Interviewer: Which surface of the target, a toxin from Comamonadaceae, does this minibinder cover?

Designer: A short strand and the face of a nearby helix. The structures and binding effects here are all computed, and none has been checked by experiment.

Interviewer: The target is MAVAPGIKPRGLMPAADETDLTCAYNAHVKAPKLFNWSPEKNQLLLRERGISFERIVFEIASGNELAVLEHPNQDSYPGQKISMVQVDEYVYAVPFIETETELFLKTIIPSRKATRQYRR

The starting binder is MKLFDVENRLKVDGRTVLFPASPSKPLTRADARRYGRRLLALFRRHDPKGRRVEFTIIYVPPRRAQ

Folding the sequences together gives this model.
């Protein structure tokens, strides 16, 4: 399982600054894909709705992704999914596109229906 | 001044997410650390349970200079 001592994958390890190196053990967890987003959309969301994609990924890491749904129109939006993420007292619908390498977050939509249905 | 494609790794209670510091713009080490400090402050503010938060900055050499 482990790579031979002294050999690390190039370009995958930090050049410096790691705050925690705890993942050298037997991993049962899939390697996470990179989240990504439009910086312009992120700025717009922060300005107009007071919420950013950085906040969304923090809540997902914190266990507040309550559900992941397939987009209801897969013919028009193949591969698109919607993450239901709780942030404080509200649930947001976060549509995203998954590729082999990344999860591209498209927007952050507050939803009264999702809040009633999923909120904990 | 050296530039990097900067990724951030955030781990909370065994859940790991990866995301960029700047999706379209390489950063210096100083800018990456400044962004990381702002994010940690944000995350601490929104973690009233005081969960273990592990934040790592990953400096990736840019694919090529343009």
């Amino acid at each position: 399982m482990a790579v031979a001592p002294g050999i690390k994958p190039r370009g995958l390890m930090p050049a410096a600054d790691e705050t925690d190196l705890t993942c050298a053990y037997n991993a049962h967890v899939k390697a996470p894909k990179l989240f990504n987003w439009s910086p312009e959309k992120n700025q717009l969301l922060l300005r107009e709705r007071g919420i950013s994609f950085e906040r969304i990924v923090f809540e997902i890491a914190s266990g507040n992704e309550l559900a992941v749904l397939e987009h209801p129109n897969q013919d028009s939006y193949p591969g698109q999914k919607i993450s239901m993420v709780q942030v404080d007292e509200y649930v947001y619908a976060v549509p995203f596109i998954e590729t082999e390498t990344e999860l591209f977050l498209k927007t952050i939509i507050p939803s009264r229906k999702a809040t009633r249905q999923y909120r904990r | 001044m050296k530039l990097f494609d900067v990724e951030n790794r955030l781990k909370v209670d065994g859940r790991t997410v990866l995301f960029p510091a700047s999706p379209s713009k390489p950063l210096t080490r100083a800018d990456a650390r400044r962004y990381g400090r702002r994010l940690l402050a944000l995350f601490r503010r929104h973690d009233p349970k005081g969960r273990r938060v592990e934040f790592t900055i990953i400096y990736v050499p840019p694919r090529r200079a343009q």

How do they meet?

Designer: The binder's second strand runs along target Leu34 to Asn36, with a backbone hydrogen bond from binder Leu18 to target Phe35. Its first two strands and its helix cover the target helix from Glu54 to Ser62. This design is our first reference, and each candidate is made from the current reference and compared with it.

Interviewer: Give a verdict on binder His46 to Gln with Tyr59 to Pro: tighter, looser, or the same?

Designer: Predicted much looser, with no reliable placement. His46 hydrogen-bonds to target Arg55. Tyr59 has no lasting target contact, but proline could distort its strand. Either substitution might be responsible.

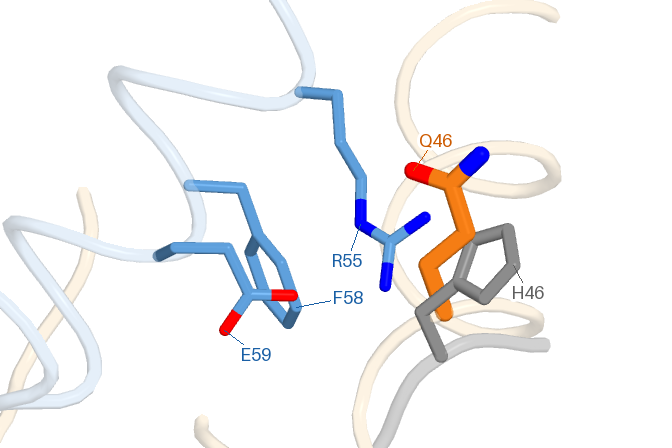
His46 to Gln near target Arg55, Phe58 and Glu59, with the old side chain gray, the new orange and target residues blue. Here and below, any dashes link polar atoms that lie close in one sampled model; only those that persist from model to model count as bonds in the text.

Interviewer: Verdict on Lys2 to Arg with Leu42 to Glu?

Designer: Predicted beneficial, so this becomes the reference. Neither the loop nor the helix position holds the target, before or after. The binder shifts, adding contacts from Phe19 to target Glu54 and Pro20 to target Trp37, so the benefit seems indirect.

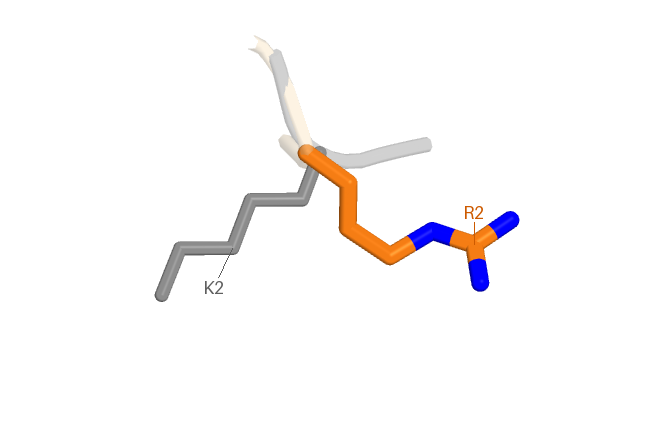
Lys2 to Arg, with no target residue close enough to draw.

Interviewer: Do Arg51 to Gly and Val53 to Ile disrupt association?

Designer: No, they are predicted to promote it, and both carry forward. Loop residue 51 gives up a hydrogen bond to target Ser62's backbone, while Ile53, in the third strand, newly grazes target Asp20 and Phe58. The binder resettles, bringing Val12 against target Phe58 and Thr56 against target Cys23, though Pro23 loses its contacts.

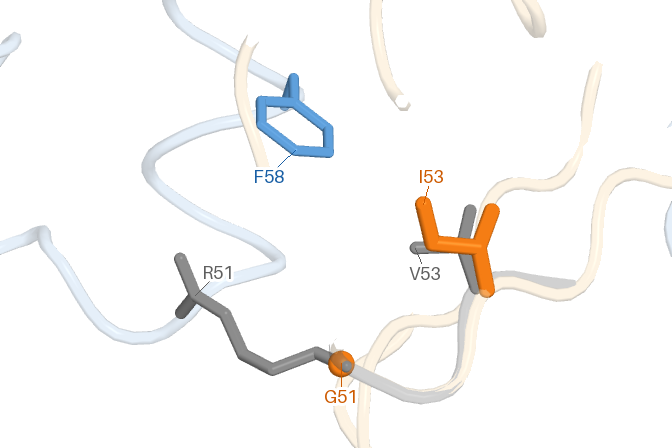
Arg51 to Gly and Val53 to Ile, with target Phe58.

Interviewer: Does Pro20 to Leu with Phe43 to Ser improve or worsen binding?

Designer: It worsens predicted binding greatly, leaving no trustworthy pose. Pro20 rests on target Asn36 and Trp37, and Phe43, in the binder helix, on target Glu54 and Phe58. Small, polar serine probably cannot replace that aromatic cover, though leucine may also fit poorly.

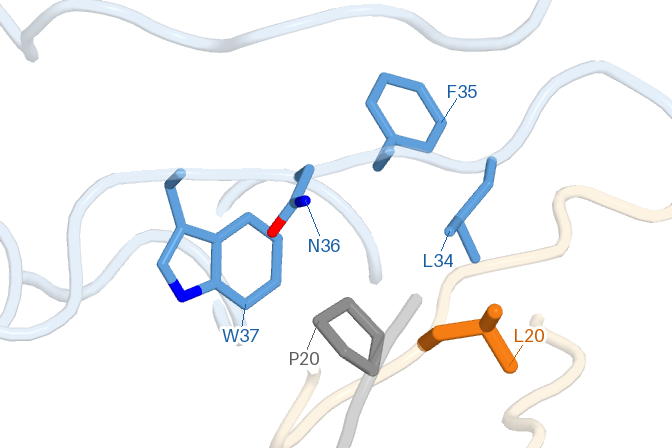
Pro20 to Leu beside target Leu34 through Trp37.

Interviewer: Leu10 to Ser with binder Glu54 to Asn: tighter, looser, or the same?

Designer: Far looser in the model, which cannot settle on a pose. Binder Glu54 only brushes target Asp20, whereas Leu10, in the first strand, covers target Phe58 and Ala61. Losing that hydrophobic contact is the likelier cause.

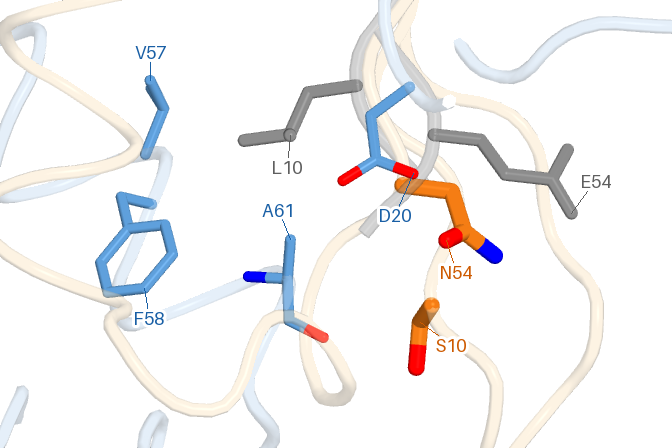
Leu10 to Ser and Glu54 to Asn, with target Asp20, Val57, Phe58 and Ala61.

Interviewer: Verdict on Arg15 to Met with Phe55 to Asp?

Designer: Predicted very detrimental, again without a dependable pose. Arg15 lies across target Ala61 to Gly63, at the helix end. Binder Phe55 touches target Leu21 and pairs its backbone with target Asp20 and Thr22. Aspartate favors strands poorly and could repel that Asp20.

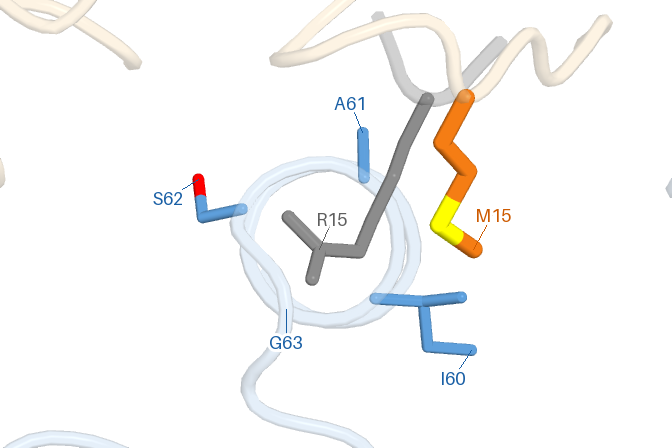
Arg15 to Met near target Ile60 through Gly63.

Interviewer: Do Val17 to Trp and Pro20 to Phe disrupt association?

Designer: Yes, severely, by prediction. Trp17 keeps valine's contacts with target Phe35 and Ala61 and adds Ile60. Phe20 trades target Trp37 for Leu34 and a backbone bond to Phe35. But binder Val12 and Arg15 lose some hold on the target helix, suggesting the bulk pushes them away.

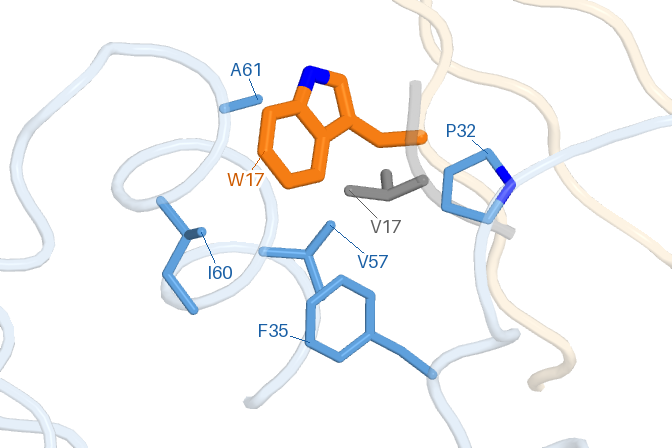
Val17 to Trp among target Phe35, Val57, Ile60 and Ala61.

Interviewer: Does Arg44 to Asn with Asp47 to Leu improve or worsen binding?

Designer: It is expected to worsen it sharply. Helix residue 44 loses its salt bridge to target Asp20, which neutral asparagine cannot form. Loop residue 47 moves from target Phe58 to Glu54 and Arg55, charged company for leucine, and the shifted binder sheds contacts at Glu7, Val12 and Arg15.

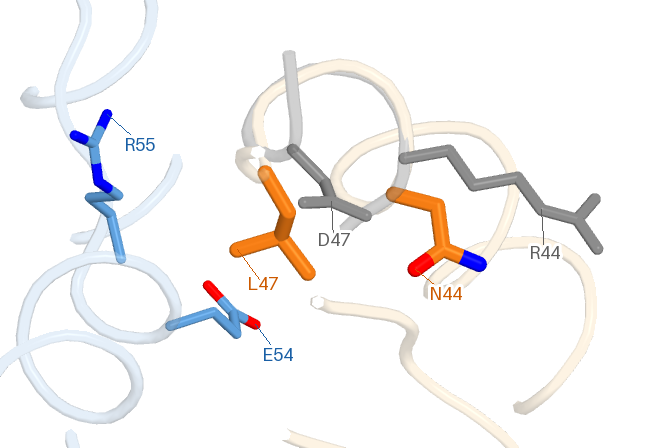
Asp47 to Leu and Arg44 to Asn, with target Glu54 and Arg55.

Interviewer: Glu7 to Ile with Val60 to Arg: tighter, looser, or the same?

Designer: Predicted tighter, making this the reference. Position 7, in the first strand, still touches target Leu34, and isoleucine plausibly suits that hydrophobic partner better than glutamate. Position 60 stays off the target, and binder Pro23 regains target Pro39. The credit belongs to the pair.

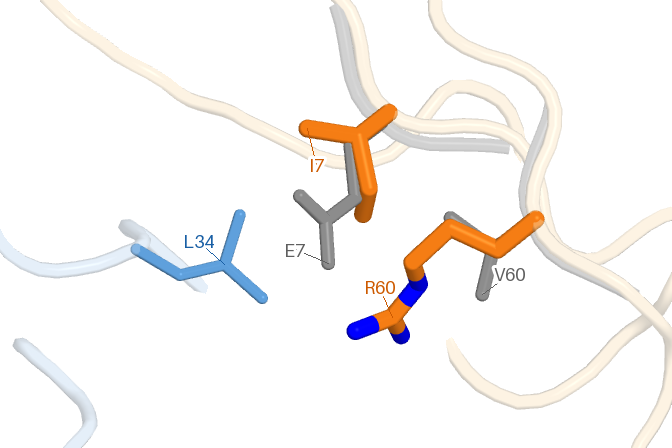
Glu7 to Ile and Val60 to Arg, with target Leu34.

Interviewer: Verdict on Val17 to Thr with Leu18 to Met?

Designer: Strongly detrimental, as modeled. Thr17 keeps valine's contacts and adds target Val57, but brings a hydroxyl into nonpolar surroundings. Met18 retains the backbone bond yet leaves target Pro32 and Leu34 for Ala31. Both could weaken the strand's fit.

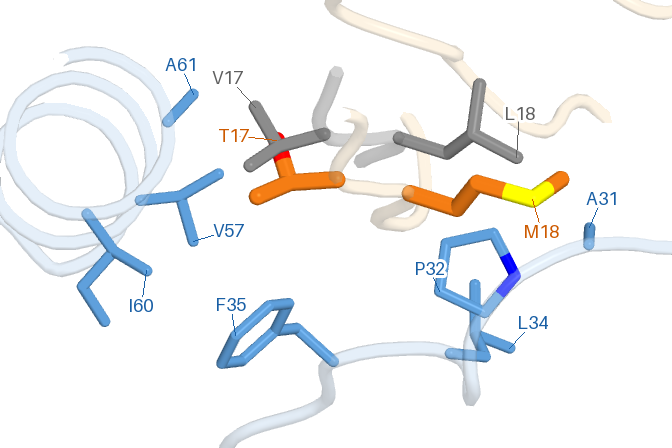
Leu18 to Met and Val17 to Thr, with target Ala31, Pro32, Leu34, Phe35, Val57 and Ala61.

Interviewer: Do Arg15 to Pro and Arg29 to Glu disrupt association?

Designer: Yes, predicted association weakens. Proline merely skims target Ile60 and Ala61, where arginine covered Ala61 to Gly63, and binder Thr16, Phe19 and Pro23 each lose a contact. Helix position 29 has no steady target partner either way, so proline's short reach and rigid backbone seem more suspect.

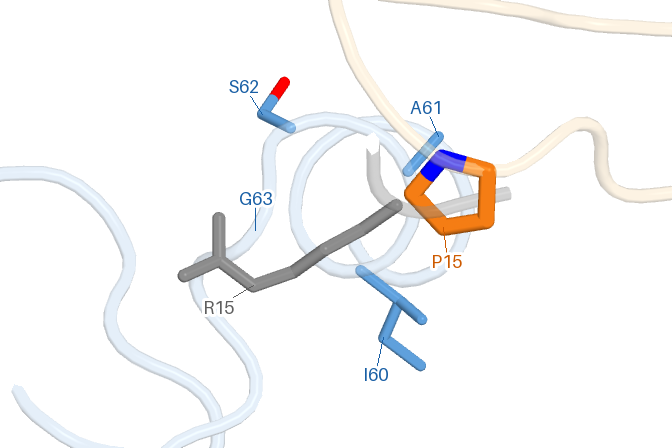
Arg15 to Pro near target Ile60 through Gly63.

Interviewer: Does Val12 to His with Arg15 to Leu improve or worsen binding?

Designer: It worsens it badly in the prediction, and no convincing pose emerges. Both original residues rest on target Ala61 and Ser62. Histidine may be too large and polar there, and leucine lacks arginine's length and charge.

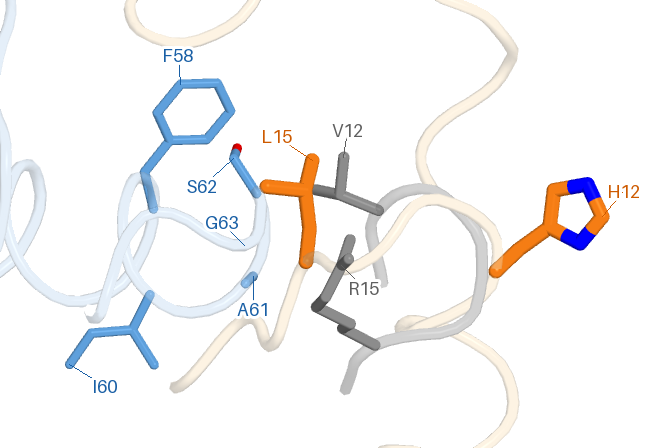
Arg15 to Leu and Val12 to His, with target Phe58 and Ile60 through Gly63.

Interviewer: Leu10 to Trp with Phe19 to Leu: tighter, looser, or the same?

Designer: Much looser, by the model's estimate. Trp10 keeps target Phe58 but loses Ala61. Leu19 keeps target Trp37 and Glu54 but loses Val57. Despite new contacts elsewhere, this suggests that shape matters as well as hydrophobicity.

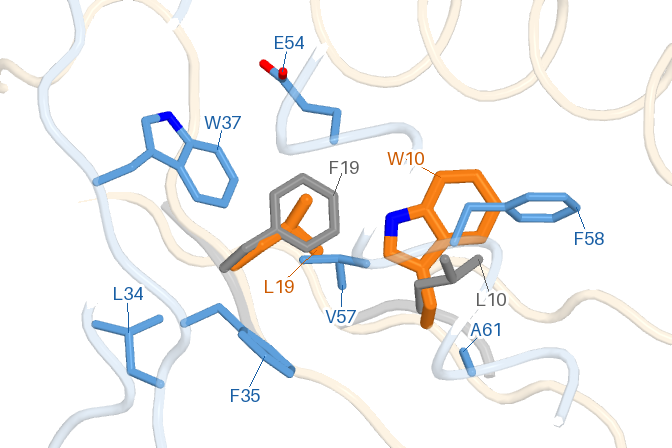
Phe19 to Leu and Leu10 to Trp, with target Trp37, Glu54, Val57, Phe58 and Ala61.

Interviewer: Verdict on His46 to Gln with Ile58 to Met?

Designer: Predicted highly detrimental. Gln46 loses histidine's hydrogen bond to target Arg55 and its contacts with Arg55 and Phe58. Binder position 58, in the third strand, stays clear of the target. Both candidates containing Gln46 fare badly, which implicates it without isolating it.

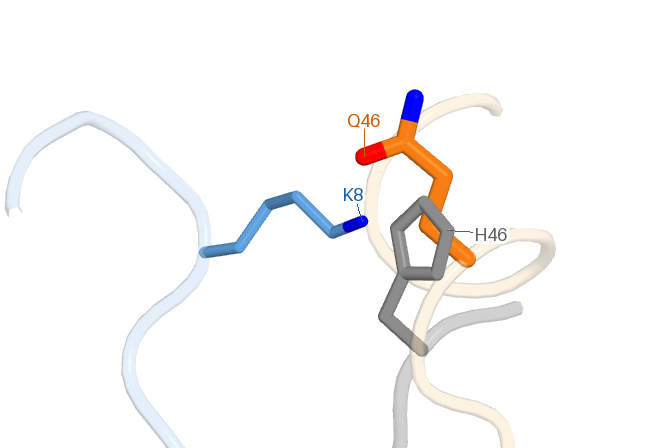
His46 to Gln, with target Lys8.

Interviewer: Do Ile7 to Met and Val12 to Leu disrupt association?

Designer: Yes, the prediction is weaker binding. Met7 still touches target Leu34, and Leu12 adds target Phe58 to Ala61 and Ser62. New salt bridges form elsewhere, but binder Pro20 and Pro23 slip off target Asn36 and Pro39. The original beta-branched residues may seat the strand better.

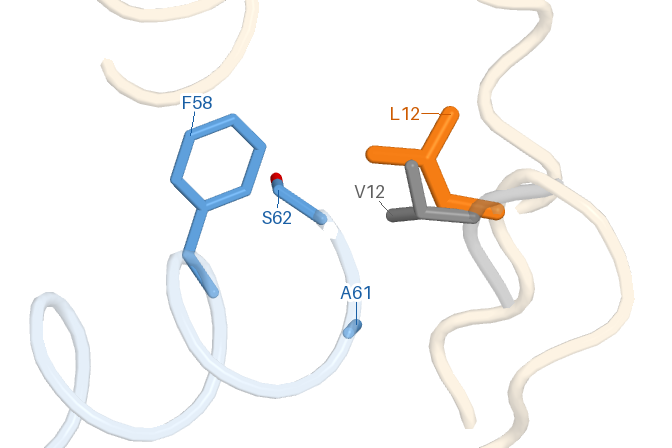
Val12 to Leu beside target Phe58, Ala61 and Ser62.

Interviewer: Does Ile57 to Leu with Tyr59 to Pro improve or worsen binding?

Designer: Predicted binding gets far worse. Neither position holds the target before or after, so contacts don't explain it. Proline lacks a backbone hydrogen-bond donor and may disturb the binder's third strand, consistent with the earlier Pro59 candidate.

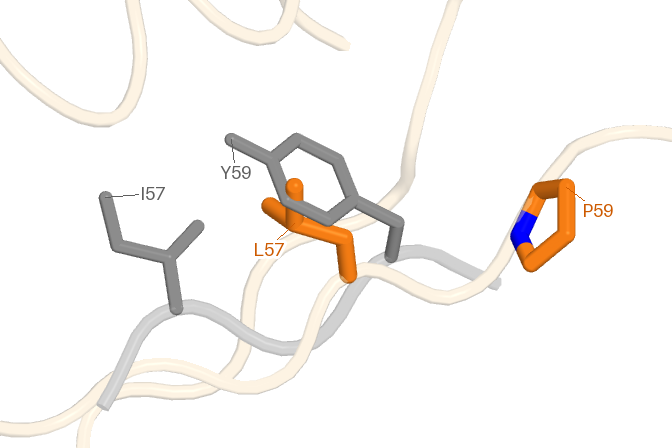
Ile57 to Leu and Tyr59 to Pro, with no target residue close enough to draw.

Interviewer: His46 to Lys with Ile58 to Arg: tighter, looser, or the same?

Designer: Predicted far looser. Lys46 loses the hydrogen bond and the target Phe58 contact, and puts a positive charge beside target Arg55, probably causing repulsion. Binder Arg58 only grazes target Asp17 and Thr19.

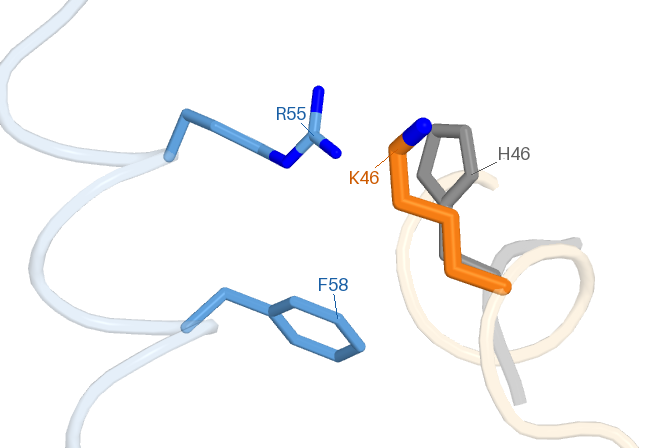
His46 to Lys beside target Arg55 and Phe58.

Interviewer: Which design comes out best?

Designer: The reference carrying Arg2, Ile7, Glu42, Gly51, Ile53 and Arg60. It is predicted to bind far better than the start, with a confidently modeled interface.

Its sequence is MRLFDVINRLKVDGRTVLFPASPSKPLTRADARRYGRRLLAEFRRHDPKGGRIEFTIIYRPPRRAQ

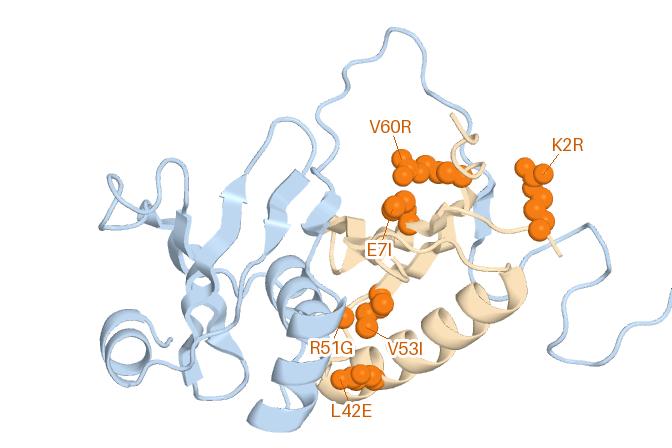
The final complex, with the target pale blue, the binder pale orange and side chains that differ from the start as orange spheres.

Interviewer: What does this target want from a binder?

Designer: The predictions favor closely fitting nonpolar side chains on an intact sheet. Along the target strand, that means binder Ile7 and Leu18 on Leu34, Val17 on Phe35, Phe19 on Trp37 and Pro20 on Asn36, with the backbone bond to Phe35 preserved. On the target helix, they favor binder Leu10 and Phe43 over Phe58, compact Val12 and long Arg15 near Ala61 and Ser62, and hydrogen bonds from Tyr35 to Glu54 and His46 to Arg55.

They disfavor extra bulk or polarity at binder positions 10, 12 and 17, positive charge beside target Arg55, and proline at binder 15 or 59. Since substitutions come in pairs, each single-position preference remains an inference.